# Side-chain swaps in a nanobody against a DUF4926 domain-containing protein

The target is a DUF4926 domain-containing protein from Cyanobacteriota.

Target sequence: MSRVSDRPQTAVPSACHIQLAEVMELNDPNQAWQVRSGTVVLCRIVDGVQQCFFTAHAGEVIFGVPTQDSELVAIAIEPATITAIS

Starting nanobody, numbered sequentially rather than by an antibody scheme: EVQLVESGGGLVQPGGSLRLSCAASGFKFFHSGMSWVRQAPGKGLEWIGRIFSRSSAEYNPSLKSLVTISRDNSKNTLYLQMNSLRAEDTATYYCAKREFTYDLDTGELTATDYWGQGTTVTVSS

Structure prediction before any mutation:
Amino acid sequence: MSRVSDRPQTAVPSACHIQLAEVMELNDPNQAWQVRSGTVVLCRIVDGVQQCFFTAHAGEVIFGVPTQDSELVAIAIEPATITAIS
Amino acid sequence: EVQLVESGGGLVQPGGSLRLSCAASGFKFFHSGMSWVRQAPGKGLEWIGRIFSRSSAEYNPSLKSLVTISRDNSKNTLYLQMNSLRAEDTATYYCAKREFTYDLDTGELTATDYWGQGTTVTVSS
Repeated sequence: MSRVSDRPQTAVPSACHIQLAEVMELNDPNQAWQVRSGTVVLCRIVDGVQQCFFTAHAGEVIFGVPTQDSELVAIAIEPATITAIS
Repeated sequence: EVQLVESGGGLVQPGGSLRLSCAASGFKFFHSGMSWVRQAPGKGLEWIGRIFSRSSAEYNPSLKSLVTISRDNSKNTLYLQMNSLRAEDTATYYCAKREFTYDLDTGELTATDYWGQGTTVTVSS
């Protein structure tokens, strides 16, 4: 089946299921997520050093804040479902 | 285990176009940002750009007019479209990703960089 969209790869699942200990990248500055169930921890990695700074529960919104020398990730500390916010 | 396999390289004349592919497996492709990097003979690595999980992309400013990065999440495939190719674009092209692993027992988050074997593009008249 040929791709007919004029914007490549715009079909993105609205919900993501994150298993225990699974890591999800939050580096896209244009994407926010809402936690629907479970619990995720937000961590920043700077030069290989992690700094976990927030725990998000159901109902809370998480988003990426791009920085030049860091990564931002969400880690499921219990199985979680998050949904994209447009 | 993370696997990245580039393809689509070859010989092309100046002014030509080429689309490279990177087949990915061993991870949830949708959750991951992906990058393209190249290395010209005798030169260091040059970052081309990255595409985020939602398909927005960020580019090396010096290459932005020449390349487009896209992804097909249903096929676990990353693409690099190159246009108006020049002799200086001769290089080995790699796709890459950083994989994060969390240890529940120690609380340690570890990053590992994965690269494909590369695909060679030669631009020659």

All structures and binding outcomes here are computed, and none has been tested by experiment.

(1) Predicted binding verdict for F52L in the binder: steady. In CDR2, F52 lies against the target loop residues N27, D28 and P29, of which the smaller leucine keeps only N27. Binder R54 and S56 also lose contacts with this loop, while binder H31 gains packing against target W33 and binder K97 forms a salt bridge with target E25. These gains may offset the losses. The starting design remains the reference, the best design so far, on which each new variant is built.

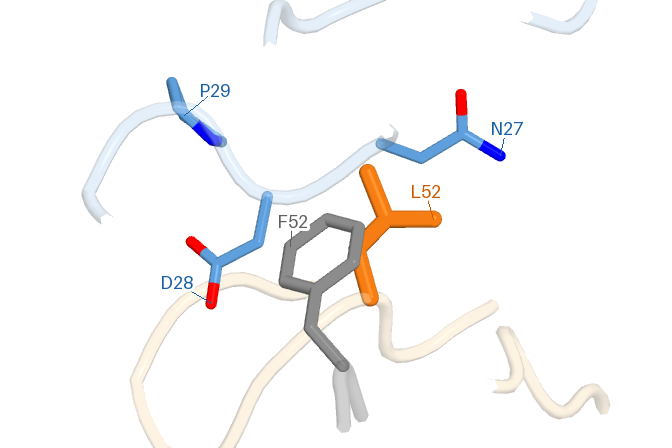
The F52L swap beside target N27, D28 and P29, with the old side chain in gray, the new one in orange and target residues in blue. These views use one predicted model apiece and draw its polar contacts as dashes; the text goes by what most predictions agree on, which may be fewer bonds.

(2) Were the binder to take on R54G, the predicted result would be an improvement in binding. The CDR2 arginine packs against target Q31 and hydrogen-bonds to it, whereas glycine only grazes target V12 and D28. CDR1 engages more fully: F30 reaches target M24, and H31 meets target E22 and pairs its backbone with that of target E25. Binder R98 loses its salt bridge to target E71, and binder L109 leaves target V23. A small, flexible residue at position 54 may let the loops settle better, outweighing the contacts given up. R54G enters the reference.

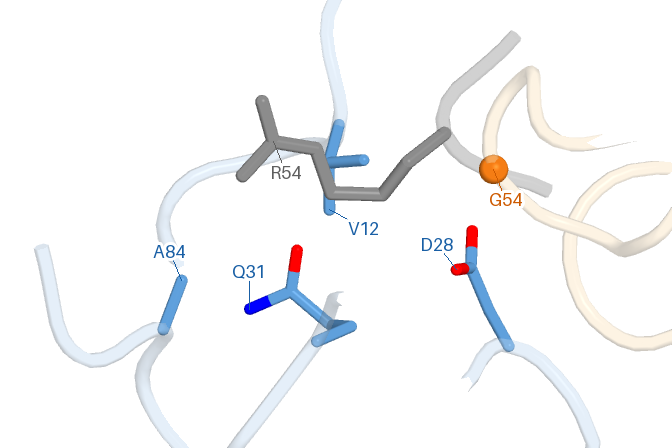
The R54G swap with target V12, D28, Q31 and A84.

(3) Under S55G and F100Y, the interface is expected to become neither stronger nor weaker. In CDR2, S55 has only marginal contact with target D28, and glycine forms a backbone hydrogen bond to it. In CDR3, F100 rests on target strand residues V23, E25, I45, E71 and V73, and tyrosine retains all but E71. The two aromatic rings appear to do much the same job, and the added bond brings no evident net gain. Neither swap is kept.

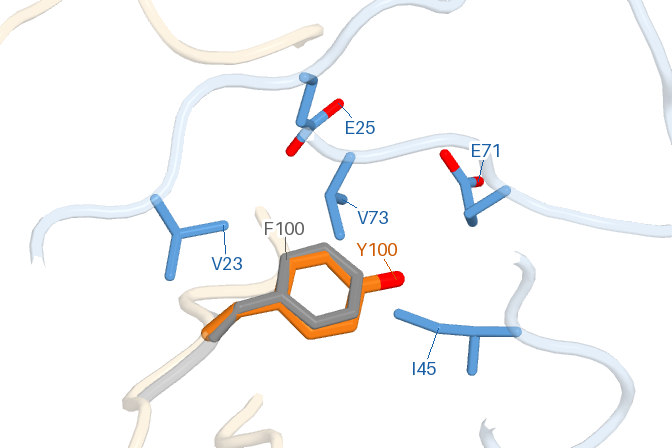
The F100Y swap among target V23, E25, I45, E71 and V73.

(4) The variant with H31L and S56T may well bind more tightly than the reference, according to the prediction. In CDR1, H31 lies against target E22 and M24, while leucine contacts target I18 and M24 and preserves the backbone pairing with E25. In CDR2, threonine keeps the serine's hydrogen bonds to target D28 and N30 and adds a backbone bond to D28. Binder F30 loses touch with target M24. A better nonpolar match at position 31 and a loop steadied by branched threonine are both plausible, but their contributions cannot be separated. Both swaps join R54G in the reference.

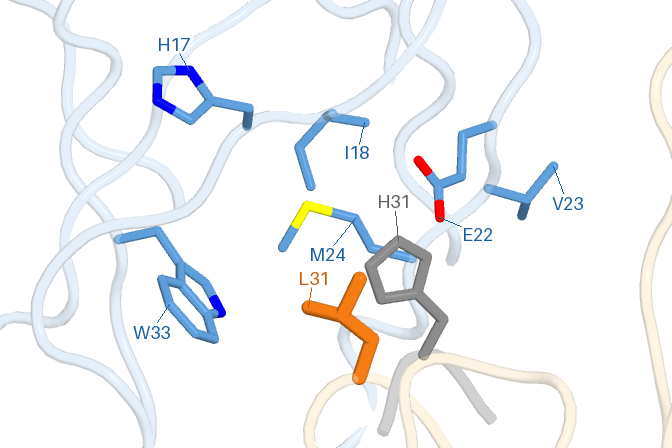
The H31L swap with target H17, I18, E22, V23, M24 and W33.

(5) Introducing Y102A and L104F is predicted to lower binding sharply. In the reference, these CDR3 residues cover a nonpolar patch, Y102 on target A21 and I75, and L104 on target L20 and A21. The variant cannot be placed reliably on the target, so its contacts are unknown. Alanine removes a broad aromatic surface, and phenylalanine may fit poorly where leucine sits; either or both could be responsible. The reference is unchanged.

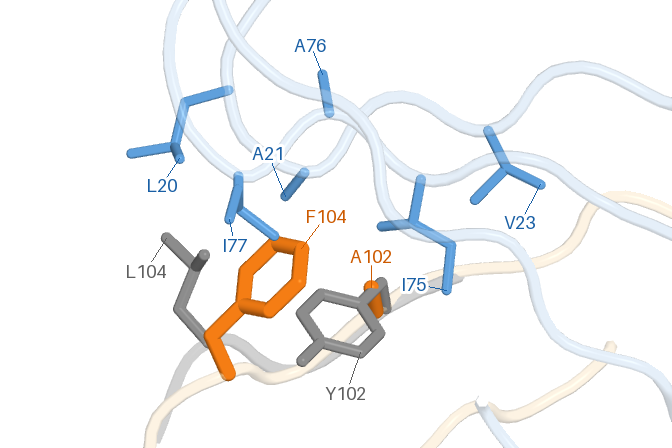
The Y102A and L104F swaps with target L20, A21, V23, I75, A76 and I77.

(6) Predicted binding verdict for G33Y in the binder: worsened. This CDR1 position keeps its backbone hydrogen bond to target E25, and the new ring packs against target E25 and E71, with a hydrogen bond to the latter. However, binder S32 loses its bond to target E25, and binder T56 its backbone bond to target D28. Making room for a ring in place of glycine probably displaces the surrounding loops at a cost the new contacts do not repay. G33 stays.

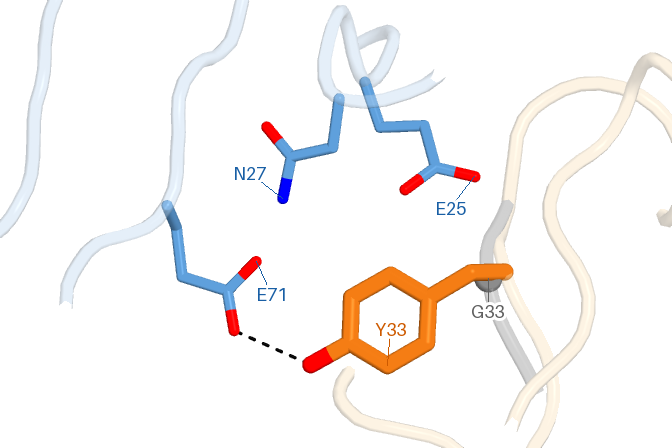
The G33Y swap near target E25, N27 and E71.

(7) Were the binder to take on S32Y, the modelled result would be a loss of binding. The CDR1 serine hydrogen-bonds to target E25. Tyrosine instead leans on E25 and bonds to the backbone of target V23. The exchange of bonds does not by itself explain the decline, but so long a side chain may be hard to accommodate this close to the target strand. The swap is dropped.

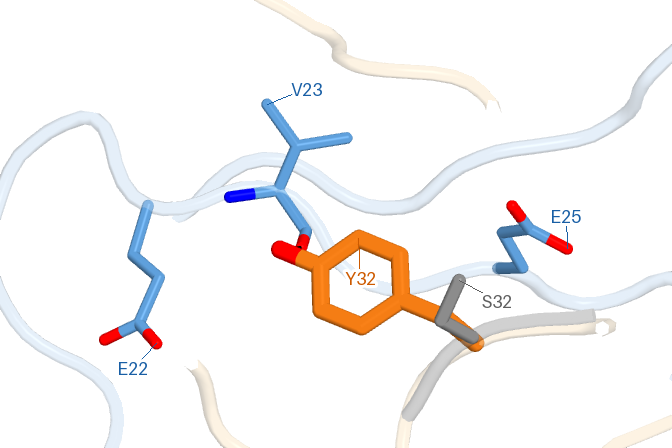
The S32Y swap alongside target E22, V23 and E25.

(8) Under F100Y and E108I, the computed interface is about as strong as before. Tyrosine again occupies the phenylalanine's site on target V23, E25, I45 and V73 without the contact to E71. Position 108, also in CDR3, only brushes target Q50 as either glutamate or isoleucine, which may be why removing its charge shows little effect here. Neither swap is carried forward.

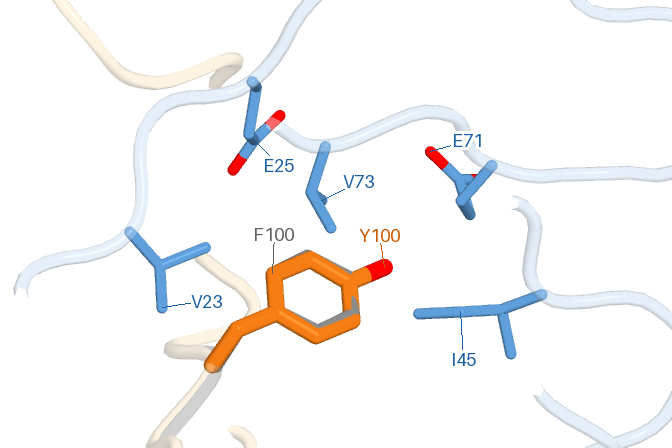
The F100Y swap with target V23, E25, I45, E71 and V73.

(9) Taken alone, the L104R variant is predicted to bind less tightly than the reference. Arginine contacts the same target residues as leucine, L20 and A21, so the difference likely lies in chemistry. These nonpolar side chains offer nothing to compensate a charged group for partial removal from water. L104 is retained.

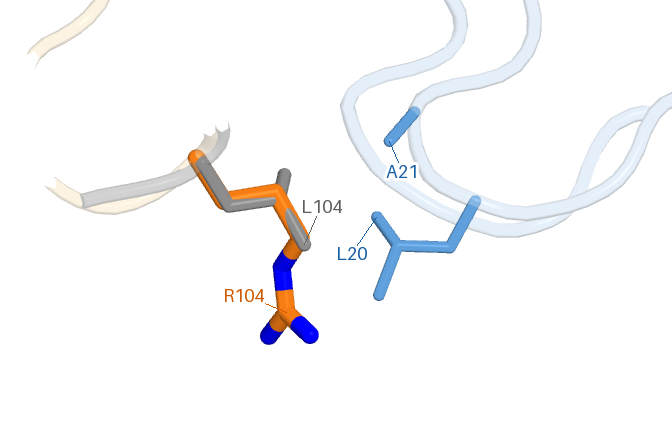
The L104R swap beside target L20 and A21.

(10) Introducing S32R and R98S is expected to lower binding greatly. At CDR1 position 32, arginine trades the serine's hydrogen bond to target E25 for one to the backbone of target V23, as tyrosine does in variant 7. At CDR3 position 98, both residues make only slight contact with target E25. A long side chain may again crowd position 32, and losing R98 removes a positive charge near an acidic part of the target, but neither effect is isolated. Both swaps are discarded.

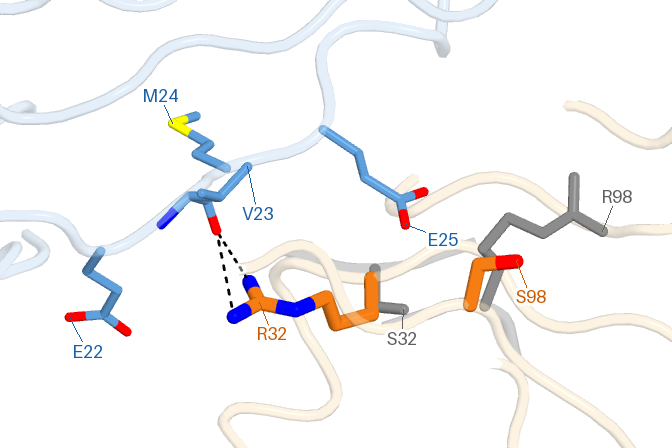
The S32R and R98S swaps with target E22, V23, M24 and E25.

(11) Predicted binding verdict for Y102R and L104F in the binder: much worsened. No dependable bound arrangement emerges to compare with the reference, where the two CDR3 residues cover target L20, A21 and I75. A charged arginine would be a poor substitute for an aromatic ring on that patch. However, this variant shares L104F with variant 5, so the loss cannot be assigned to position 102 alone. The reference stands.

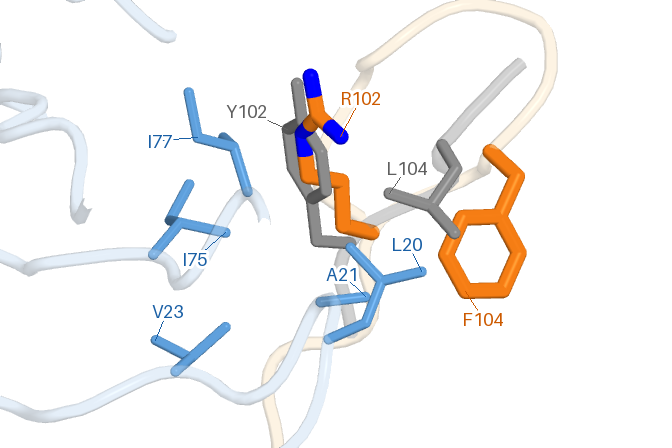
The Y102R and L104F swaps with target L20, A21, V23, I75 and I77.

(12) Were the binder to take on K28M and G33H, the predicted result would be a large loss of binding. In CDR1, K28 packs against target E22 and forms a salt bridge with it, whereas neutral methionine scarcely reaches target I18 and E22. Histidine at position 33 contacts target E25 and N27 but lacks the glycine's backbone bond to E25. Binder K97 gains a salt bridge to target E25, yet binder S32 loses its bond there, and binder S55 and T56 lose their backbone bonds to target D28. Both the missing charge pair and crowding like that in variant 6 may contribute. Neither swap is kept.

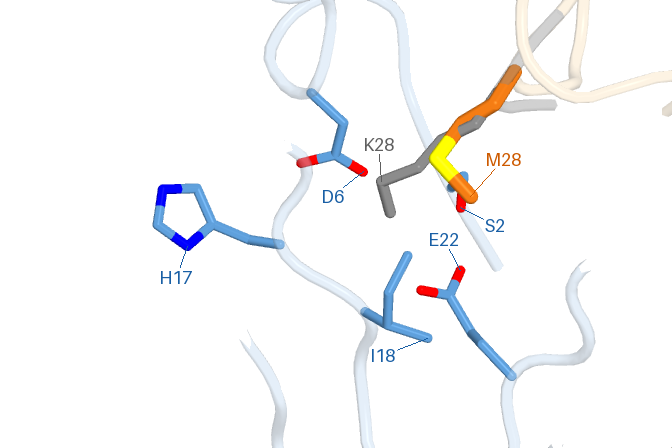
The K28M swap with target S2, D6, H17, I18 and E22.

(13) Under S53R and G54P, the interface is predicted to become weaker. In CDR2, S53 sits loosely near target V12, E25, D28 and Q31, and arginine extends to target W33. Proline gives up the glycine's backbone bond to target D28 and finds no stable partner. Binder S55 and T56 also lose their backbone bonds to D28, and T56 its bond to target N30, although T56 now packs against D28 and binder R98 regains its salt bridge with target E71. Proline's rigid ring and missing amide hydrogen could disrupt this turn, but the arginine may share responsibility. The reference is unchanged.

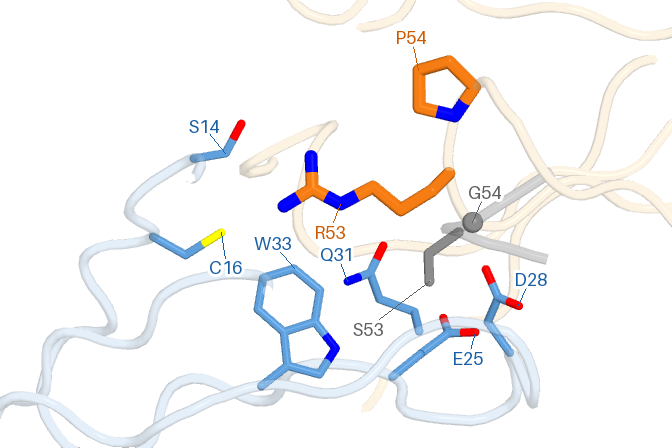
The S53R and G54P swaps with target S14, C16, E25, D28, Q31 and W33.

(14) As modelled, the variant with S53T and E108I may well bind more tightly than the reference. Threonine replaces the serine's glancing contacts with a hydrogen bond to target Q31. Position 108 remains at the fringe of target Q50, and binder L109 loses its packing against that residue. The new bond is the likelier source of the gain, since E108I shows no benefit in variant 8, but S53T is not tested alone. Both swaps enter the reference.

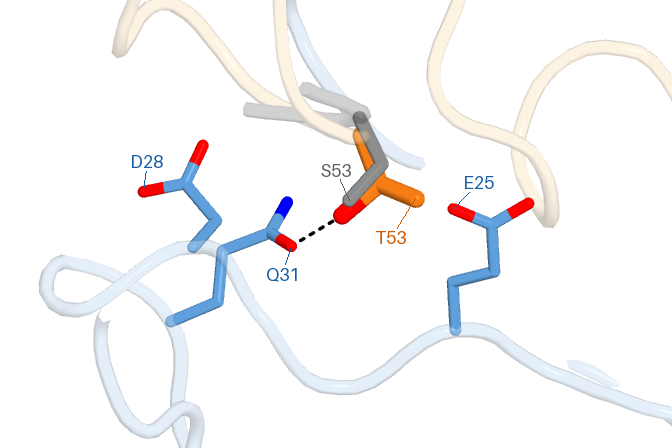
The S53T swap near target E25, D28 and Q31.

(15) Introducing S32H and F100Y is predicted to leave binding intact. Histidine loses the serine's hydrogen bond to target E25 and only skims V23 and E25, while tyrosine keeps the phenylalanine's partners except target E71. Binder L31 shifts from target E22 to W33, binder K28 gains contact with target C16, and binder G54 adds a backbone bond to target Q31. The S32 bond thus seems dispensable here, perhaps because these adjustments compensate. Neither swap is adopted.

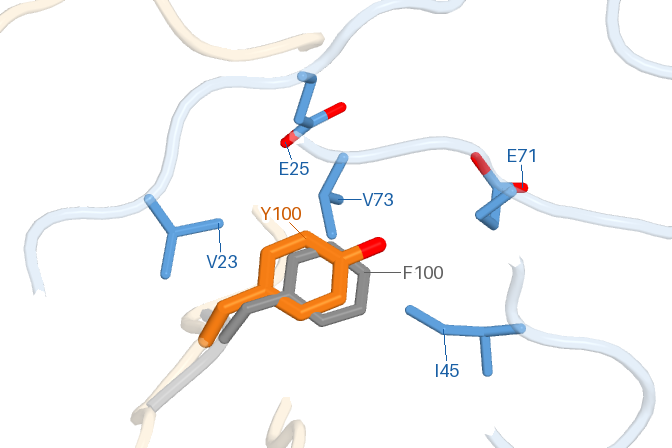
The F100Y swap beside target V23, E25, I45, E71 and V73.

(16) Predicted binding verdict for F100Y alone in the binder: steady. The ring still covers target V23, E25, I45 and V73 and no longer contacts E71. This isolates the swap seen in variants 3, 8 and 15, and suggests that the shared aromatic ring does the work while the hydroxyl is merely tolerated. F100 stays.

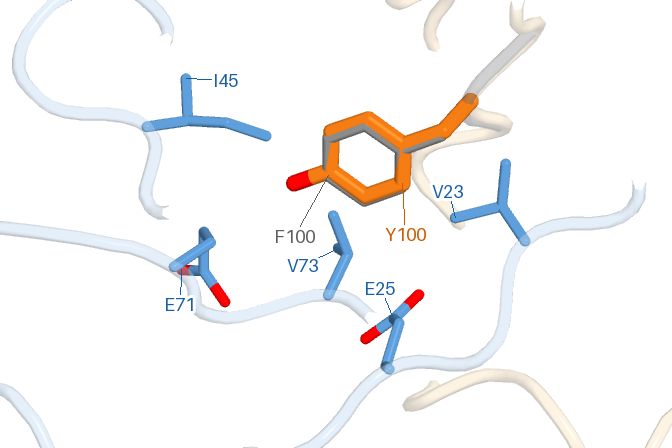
The F100Y swap amid target V23, E25, I45, E71 and V73.

(17) Were the binder to take on F30P and S32H, the expected result would be a loss of binding. In CDR1, F30 rests against target P13 and C16, whereas proline makes only faint contact with target W33. Histidine again forfeits the bond to target E25, and binder L31 again moves from target E22 to W33. Because S32H is tolerated in variant 15, F30P is the more probable cause, through lost packing or a constrained backbone. Both swaps are dropped.

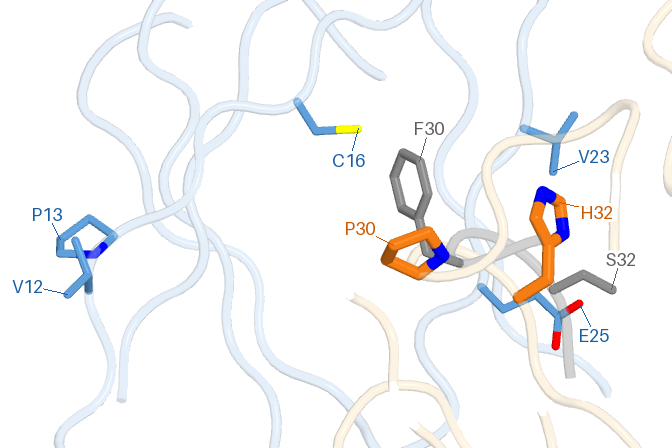
The F30P and S32H swaps with target V12, P13, C16, V23 and E25.

The best design overall is variant 14, which carries H31L, S53T, R54G, S56T and E108I. It is predicted to bind far better than the starting nanobody, with moderate confidence in the modelled interface.

Final sequence: EVQLVESGGGLVQPGGSLRLSCAASGFKFFLSGMSWVRQAPGKGLEWIGRIFTGSTAEYNPSLKSLVTISRDNSKNTLYLQMNSLRAEDTATYYCAKREFTYDLDTGILTATDYWGQGTTVTVSS

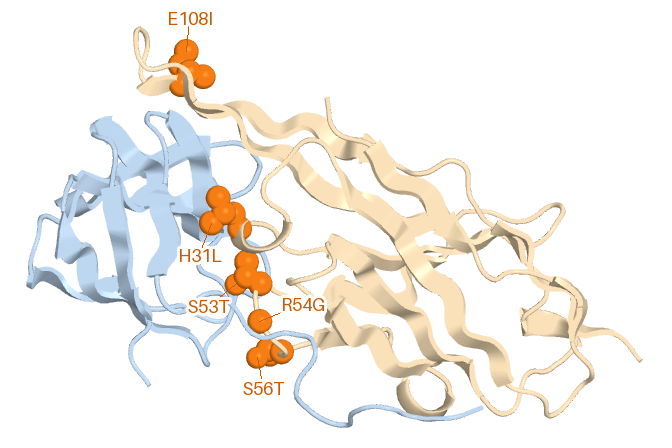
The final complex, with the target in pale blue, the binder in pale orange and side chains that differ from the start as orange spheres.

The predictions favor a binder whose CDR3 covers the target's nonpolar surface at L20, A21, V23, I45, V73 and I75. Phenylalanine or tyrosine serves at binder position 100, and Y102 and L104 are best kept together. Binder L109 extends this packing and, with G107, makes backbone bonds to target Q50. Binder R50 pairs with target E71, and framework D72 and N73 bond to the backbone of target Q9, though no swap tests these positions, L109 or G107.

In CDR1, the favored pattern is lysine at 28 opposite target E22, phenylalanine at 30 on target P13 and C16, and leucine at 31 on target M24. Serine at 32 and glycine at 33 hold target E25, with histidine tolerated at 32. In CDR2, position 52 accepts phenylalanine or leucine, and the small residues T53, G54, S55 and T56 form a hydrogen-bond network with target D28, N30 and Q31. The predictions argue against tyrosine or arginine at binder position 32, rings at 33 and a positive charge at 104, and, from paired swaps only, against proline at 30 or 54. Close backbone approach appears to suit this target better than extra contacts from bulky side chains.